# Side-chain changes in a minibinder against a DUF3800 domain-containing protein

The target is a DUF3800 domain-containing protein from the Terrabacteria group.

Target sequence: MSSGQDEDSVSQPDRSVLEQEMVRTAFQKKAVSRLPATDVLDLAIAFFTDRGYRAGKTGRPNQIFVMGGREGGLPRVTGEVAARADVGRPGVTLVTLDSFGERLGPAMEAFYQELRNRRKQAR

Starting minibinder: MKKIKKEVYLKTIGKPVTVEITIEGREIVIDIEVDAPKITEEIQKEIKEVVEEIIKELLKEYPDIFQVLVEVPNKGKDAFMLKYTPFELKKLQ

The two are predicted to dock like this:
Amino acid sequence: MSSGQDEDSVSQPDRSVLEQEMVRTAFQKKAVSRLPATDVLDLAIAFFTDRGYRAGKTGRPNQIFVMGGREGGLPRVTGEVAARADVGRPGVTLVTLDSFGERLGPAMEAFYQELRNRRKQAR
Amino acid sequence: MKKIKKEVYLKTIGKPVTVEITIEGREIVIDIEVDAPKITEEIQKEIKEVVEEIIKELLKEYPDIFQVLVEVPNKGKDAFMLKYTPFELKKLQ
């Protein structure tokens, strides 16, 4: 509240609501994939774009960012998909799914299940 | 809600781009559509420099912003995105 702002010129409920939204909902799951890391990220971009989200590279290797729309006074939902190649063994990609905001959780869960289904079929 | 548009020349692309800034509540979204074969690391670095200067100026007028999101679509080919959390915004001040 004191980061160069007037003390109460900014509505405290607004700040508190936004901060709670950023902390309240976090989706975090890890998956293993036989796809190369780059293929996992390409799949993720297509998957979330097809569902109306914005998705793209972040400038960091092996990571993409997902962003949704603003609904009412709530912050935009955001998330990321990271893929790390050759974890433990060659050809094993560790996929980390993270999001803030409850609204992105179902799409992240659906992507997690897509990765699991592909892994089962590859066996 | 406030919308600002400005044109910025990007050397790495060789042409001007329109920077669209939307300020709503305590959030800023910066949209920059580019037209390049792909968004290279060199383009990403220039965009980060441009955006951070814009954010620094915006934070003087809007010190209560807690998040800035940057979208850089490339005509349906690829895209580049940034997120500035409260921690990153403090570093720019």

Nothing here is assayed: every structure and every effect on binding is a model's prediction.

## The binder's strands and the target's arginines

Trial 1 applies E24M and K83R to the starting design, which serves as the baseline. Binder E24, on strand 2, lies against target R70, while K83, on strand 5, contacts target F65 and T78 and hydrogen-bonds to the latter. Once both mutations are introduced, the predicted interaction weakens sharply. The variant cannot be placed reliably on the target. Methionine removes a negative charge beside an arginine, and the broad tip of R83 may not fit where lysine does, but this trial cannot separate the two effects.

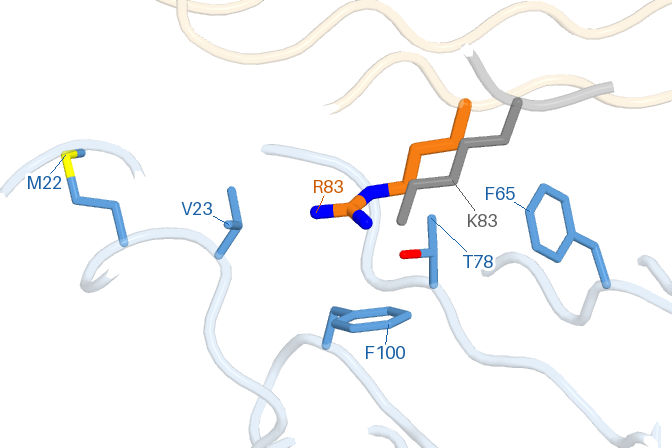
K83R is shown near target F65, T78 and F100, with the old side chain in gray, the new one in orange and target residues in blue, as in the other close-ups. These views use one predicted model apiece and draw its polar contacts as dashes; the text follows the consensus of the predictions, so the two can differ.

Trial 2 combines R26E and L69Y. Binder R26 reaches from a loop to target L18, and L69, on strand 4, nestles among target M67, R76 and T78. Provided both are present, the binder's hold is expected to loosen. The binding geometry becomes uncertain. Tyrosine may be too large for the space that leucine fills, although the charge reversal at position 26 could also contribute.

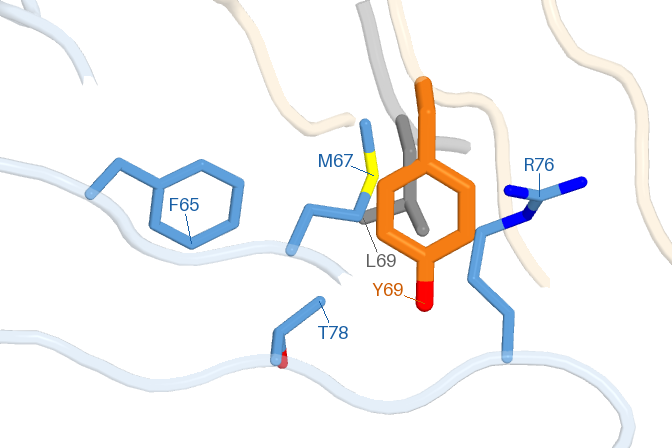
L69Y is shown with target F65, M67, R76 and T78.

Trial 3 tests A79Y on strand 5, where the binder's alanine forms a main-chain hydrogen bond with the main chain of target K57. If this mutation were made, predicted binding would be compromised. No dependable arrangement of the complex emerges. Tyrosine has the same backbone groups as alanine, so the likelier problem is a large ring obstructing the close approach of the two strands.

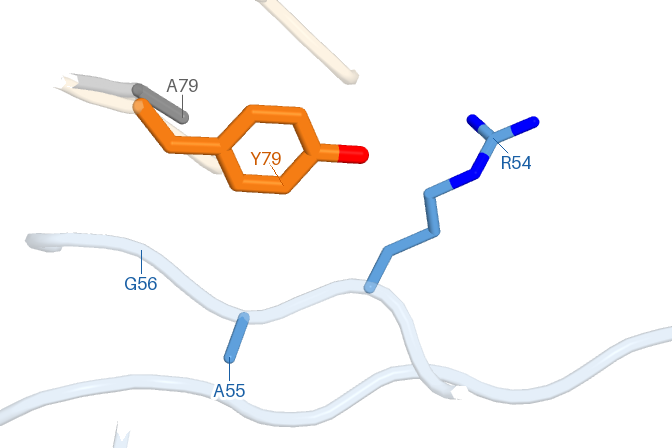
A79Y, overlaid on the baseline's pose, is shown with target R54, A55 and G56.

Trial 4 makes the single mutation E24L at the binder glutamate that rests against target R70. Once leucine is introduced, the modelled interaction weakens greatly, and the binder's position is again unresolved. A change at position 24 is therefore enough for a loss as large as that in trial 1. A nonpolar side chain probably cannot replace the electrostatic attraction between glutamate and the nearby arginine.

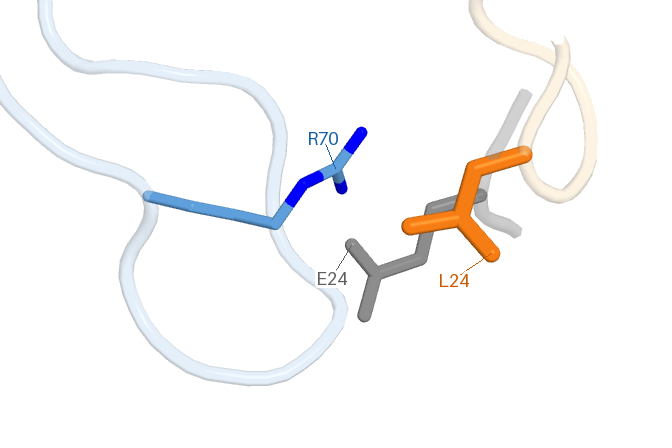
E24L is shown beside target R70.

Trial 5 introduces E27L on strand 3. Binder E27 forms salt bridges with target R70 and R76, lies along R76 and hydrogen-bonds to its backbone. With leucine present, the hold on the target is predicted to loosen. The model finds no convincing placement for this variant. Leucine's side chain can form neither salt bridges nor hydrogen bonds, so it presumably leaves both arginines without an important partner.

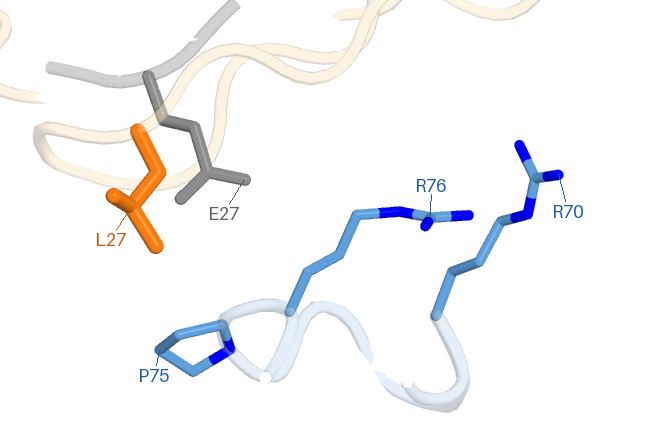
E27L is shown with target R70, P75 and R76.

Trial 6 tests E24R, reversing the charge of the binder residue next to target R70. If this mutation were made, binding would be severely compromised in the prediction. The complex has no well-defined geometry. Repulsion between arginines is plausible, but neutral methionine and leucine also accompany large losses, so the simplest common explanation is the missing carboxylate. The starting design remains the baseline.

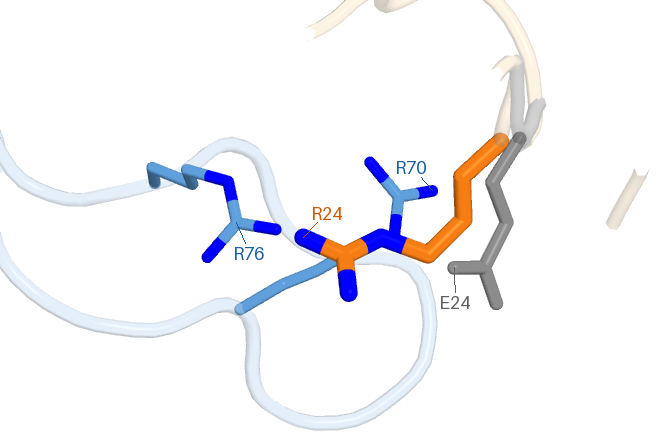
E24R, overlaid on the baseline's pose, is shown with target R70 and R76.

## The helix-facing loops and the strand edge

Trial 7 pairs two loop mutations, R26I and F66Y. Binder R26 touches target L18, and F66 sits against target L18, M22 and P75. Once the pair is introduced, the predicted interaction strengthens, and this variant becomes the baseline. I26 contacts R15 as well as L18, while Y66 lies against R15, E19 and M22 of the target helix. Isoleucine offers a nonpolar surface to L18 and removes a positive charge near R15, and tyrosine brings a hydroxyl toward polar neighbors. Either could help, and neither is tested alone here.

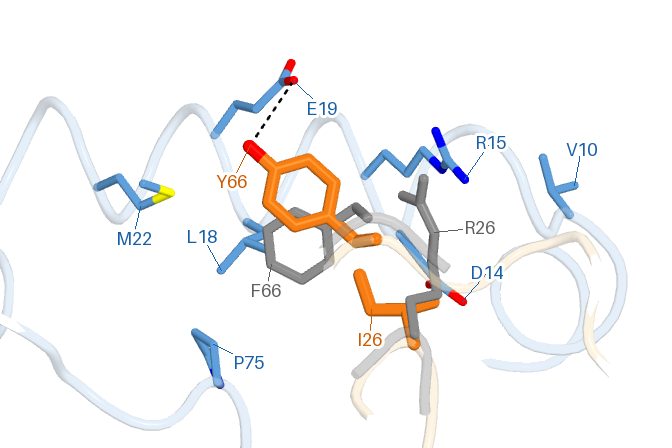
F66Y and R26I are shown with target R15, L18, E19, M22 and P75.

Trial 8 makes D78M and M81A on strand 5. Binder D78 forms a salt bridge with target K57. M81 spreads across target R54, A55, G56, F65 and M67, and pairs with K57 through the backbone. Provided both mutations are present, the computed hold loosens. M78 touches R54 but has no bridge to K57, and A81 retains only the backbone hydrogen bond. Binder L69 also loses contact with target M67. The lost charge pair and the uncovered patch are both plausible causes.

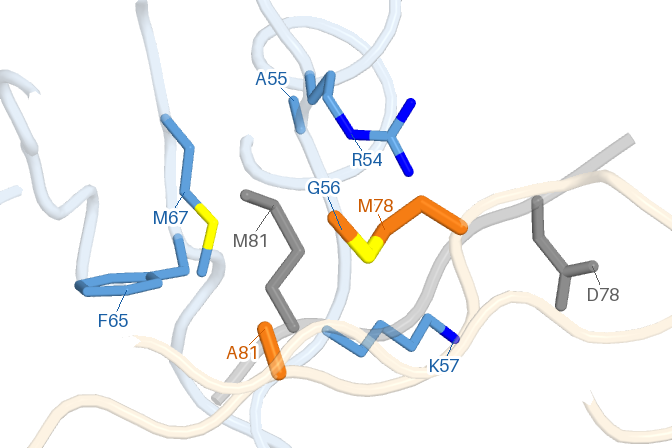
M81A and D78M are shown with target R54, A55, G56, K57, F65 and M67.

Trial 9 tests I65E in a binder loop, where the isoleucine takes part in a backbone hydrogen bond with target R15. If this mutation were made, predicted binding would be heavily compromised. The variant has no trustworthy docking position. The known contact does not explain this, since glutamate might seem a good match for arginine. The isoleucine side chain may instead hold the loop in shape.

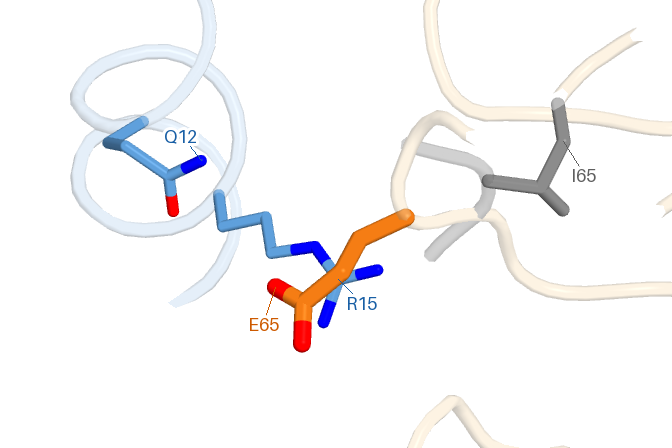
I65E, overlaid on the baseline's pose, is shown with target Q12 and R15.

Trial 10 introduces Y66E at the binder ring that covers target R15, E19 and M22. Once glutamate is in place, the modelled interaction weakens markedly, and the binder's orientation becomes uncertain. The mutation removes a broad aromatic surface from M22 and brings a negative charge toward E19. Any attraction to R15 appears insufficient to compensate.

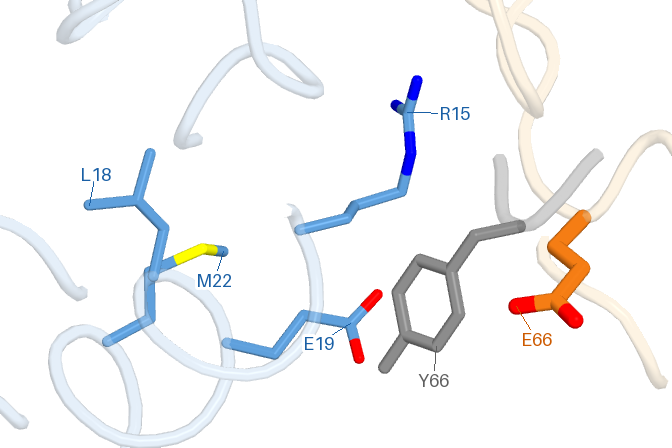
Y66E is shown with target R15, L18, E19 and M22.

Trial 11 tests D64R in the same loop, where the binder's aspartate only grazes target R15. With arginine present, the hold is expected to stay about the same, and the mutation is not carried forward. R64 makes no persistent contact with the target. Tolerance of a full charge reversal suggests that this side chain mostly faces solvent.

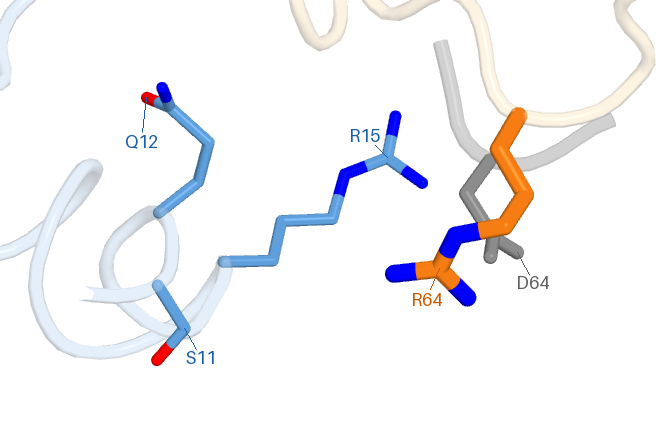
D64R is shown with target S11, Q12 and R15.

## Around target R54, F65 and M67

Trial 12 combines L69D and E71T on strand 4. Binder L69 contacts target M67, R76 and T78, while E71 lies against target R54 and M67 and forms a salt bridge with R54. If both mutations were made, predicted binding would be badly compromised. No reliable complex is obtained. Aspartate puts a charge into a largely nonpolar contact, and threonine gives up the salt bridge. The first seems the more disruptive chemistry, but the trial does not isolate it.

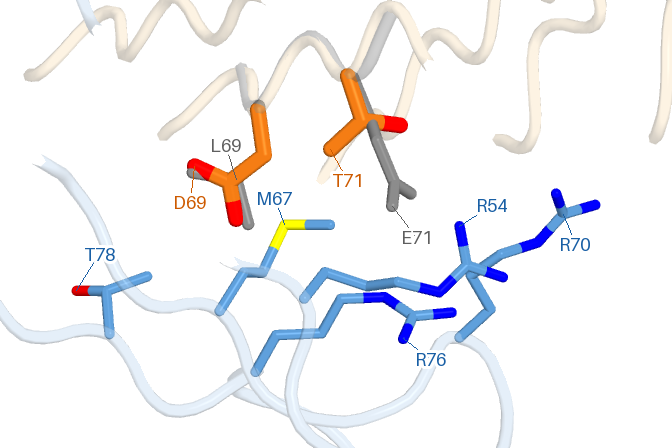
E71T and L69D, overlaid on the baseline's pose, are shown with target R54, M67, R70, R76 and T78.

Trial 13 makes I39V and K83N. Binder I39, in a loop, has a backbone hydrogen bond to target K57, and K83 rests on target F65 and hydrogen-bonds to T78. Once both are introduced, the computed interaction weakens. V39 has no lasting target contact, and N83 keeps F65 but loses the bond to T78, while binder L69 gains contact with F65. Asparagine may be too short to reach T78, and valine may let the loop shift. Either lost hydrogen bond could account for the decline.

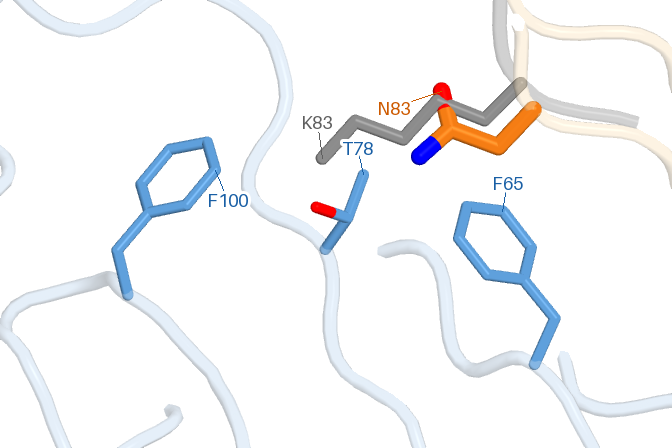
K83N is shown with target F65, T78 and F100.

Trial 14 tests M81F. The binder's methionine covers target R54, A55, G56, F65 and M67, and its backbone bonds to K57. Provided phenylalanine is present, the hold is predicted to tighten, and M81F joins the baseline. F81 has the same neighbors and the same backbone bond, so the gain probably comes from a better fit. A flat, rigid ring can lie over the small A55 and G56 while meeting the nonpolar F65 and M67.

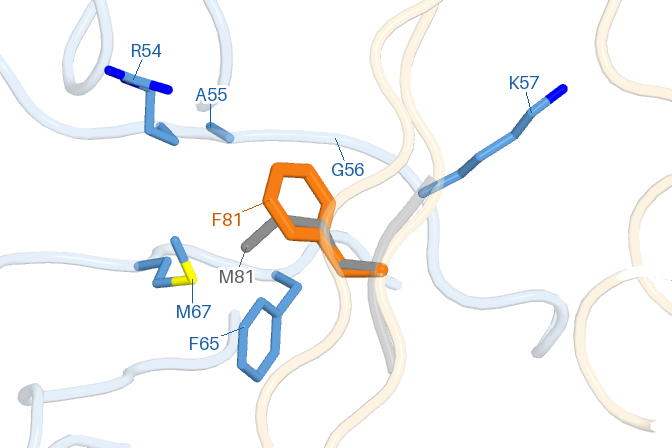
M81F is shown with target R54, A55, G56, K57, F65 and M67.

## The helix contact and the margins of the sheet

Trial 15 makes the reversion Y66F. In this baseline, binder Y66 contacts target R15, E19 and M22 and hydrogen-bonds to E19. If the mutation were made, predicted binding would be essentially untouched, so the baseline keeps tyrosine. F66 loses the hydrogen bond but retains all three neighbors and adds target L18 and P75. The ring thus appears to matter more than its hydroxyl. This hints that R26I supplies much of the gain in trial 7, although the background now differs.

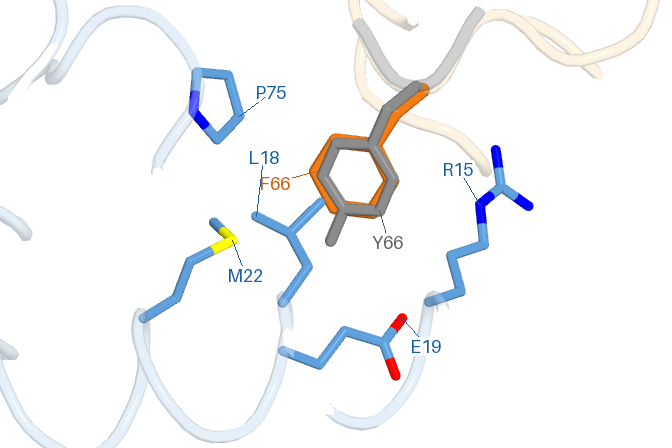
Y66F is shown with target R15, L18, E19, M22 and P75.

Trial 16 tests E71A, at the binder residue that contacts target R54 and M67 and forms a salt bridge with R54. Once alanine is introduced, the modelled interaction strengthens, and the mutation enters the baseline. A71 only brushes those two residues, but binder D31 now forms a salt bridge with R54 and binder V29 reaches M67. Removing the long glutamate probably makes room for these neighbors, so the charge pair is replaced and nonpolar contact is added. It also suggests that losing the E71 bridge does not by itself explain trial 12.

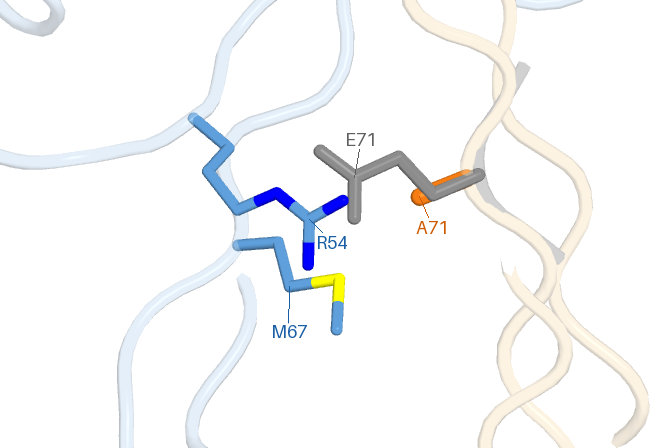
E71A is shown with target R54 and M67.

Trial 17 introduces E61R in the binder's first helix, where the glutamate has no consistent contact with the target. With this mutation present, the hold is expected to remain much as it is, and the baseline stands. R61 likewise stays clear of the target, probably too far away for its charge to matter.

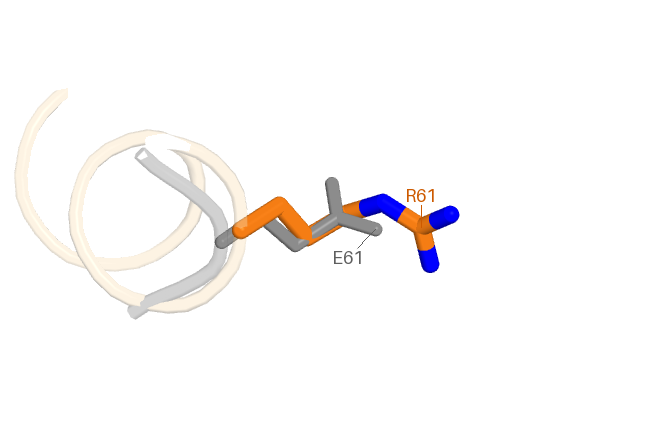
E61R is shown with no target residue close enough to be drawn.

Trial 18 tests F80Q on strand 5, where the binder's ring leans on target T58. If this mutation were made, predicted binding would be greatly compromised, and it is not adopted. Q80 loses T58 and makes only a glancing contact with target K57. The effect is large for so small a contact, which suggests that the ring also steadies the stretch between A79 and F81 that pairs with the target's backbone.

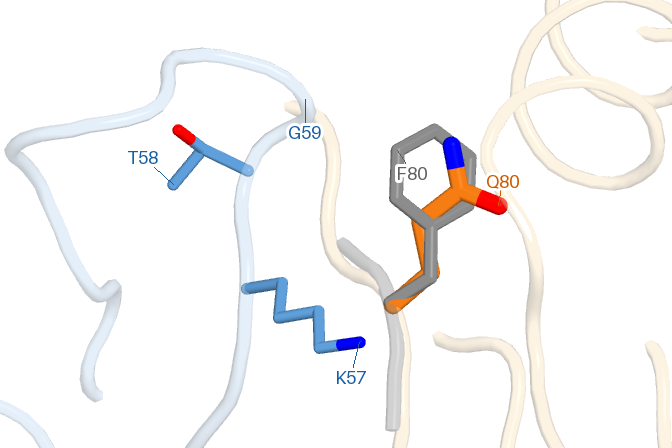
F80Q is shown with target K57, T58 and G59.

## What the target asks of a binder

The best design is the one from trial 16, carrying R26I, F66Y, E71A and M81F. It is predicted to bind far better than the starting design, and its interface is modelled with confidence.

Final minibinder: MKKIKKEVYLKTIGKPVTVEITIEGIEIVIDIEVDAPKITEEIQKEIKEVVEEIIKELLKEYPDIYQVLVAVPNKGKDAFFLKYTPFELKKLQ

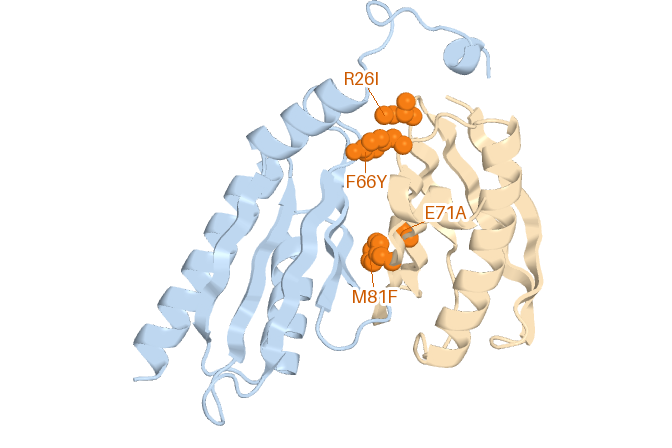
The whole final complex is shown with the target in pale blue, the binder in pale orange and the side chains that differ from the start as orange spheres.

The predictions favor a binder whose edge strand pairs with target K57 through the backbones of positions 79 and 81. This strand does best with a small alanine at 79 and phenylalanines at 80 and 81, the latter covering the target patch formed by R54 to G56, F65 and M67. Beside it, a short side chain at binder position 71 appears to let V29 reach target M67 and D31 pair with target R54. Binder L69, D78, K83 and I39 are reasonable to keep, although their replacements are tested only in pairs.

At target R70 and R76, the predictions favor glutamates at binder positions 24 and 27. Against the target helix, they favor either tyrosine or phenylalanine at binder position 66 and isoleucine at 65, and isoleucine probably helps at 26. Binder positions 61 and 64 tolerate charge reversal with no predicted gain. The changes to avoid are nonpolar replacements for either glutamate, a positive charge at 24, acidic residues at 65 or 66, a bulky ring at 79 and a polar substitute for F80.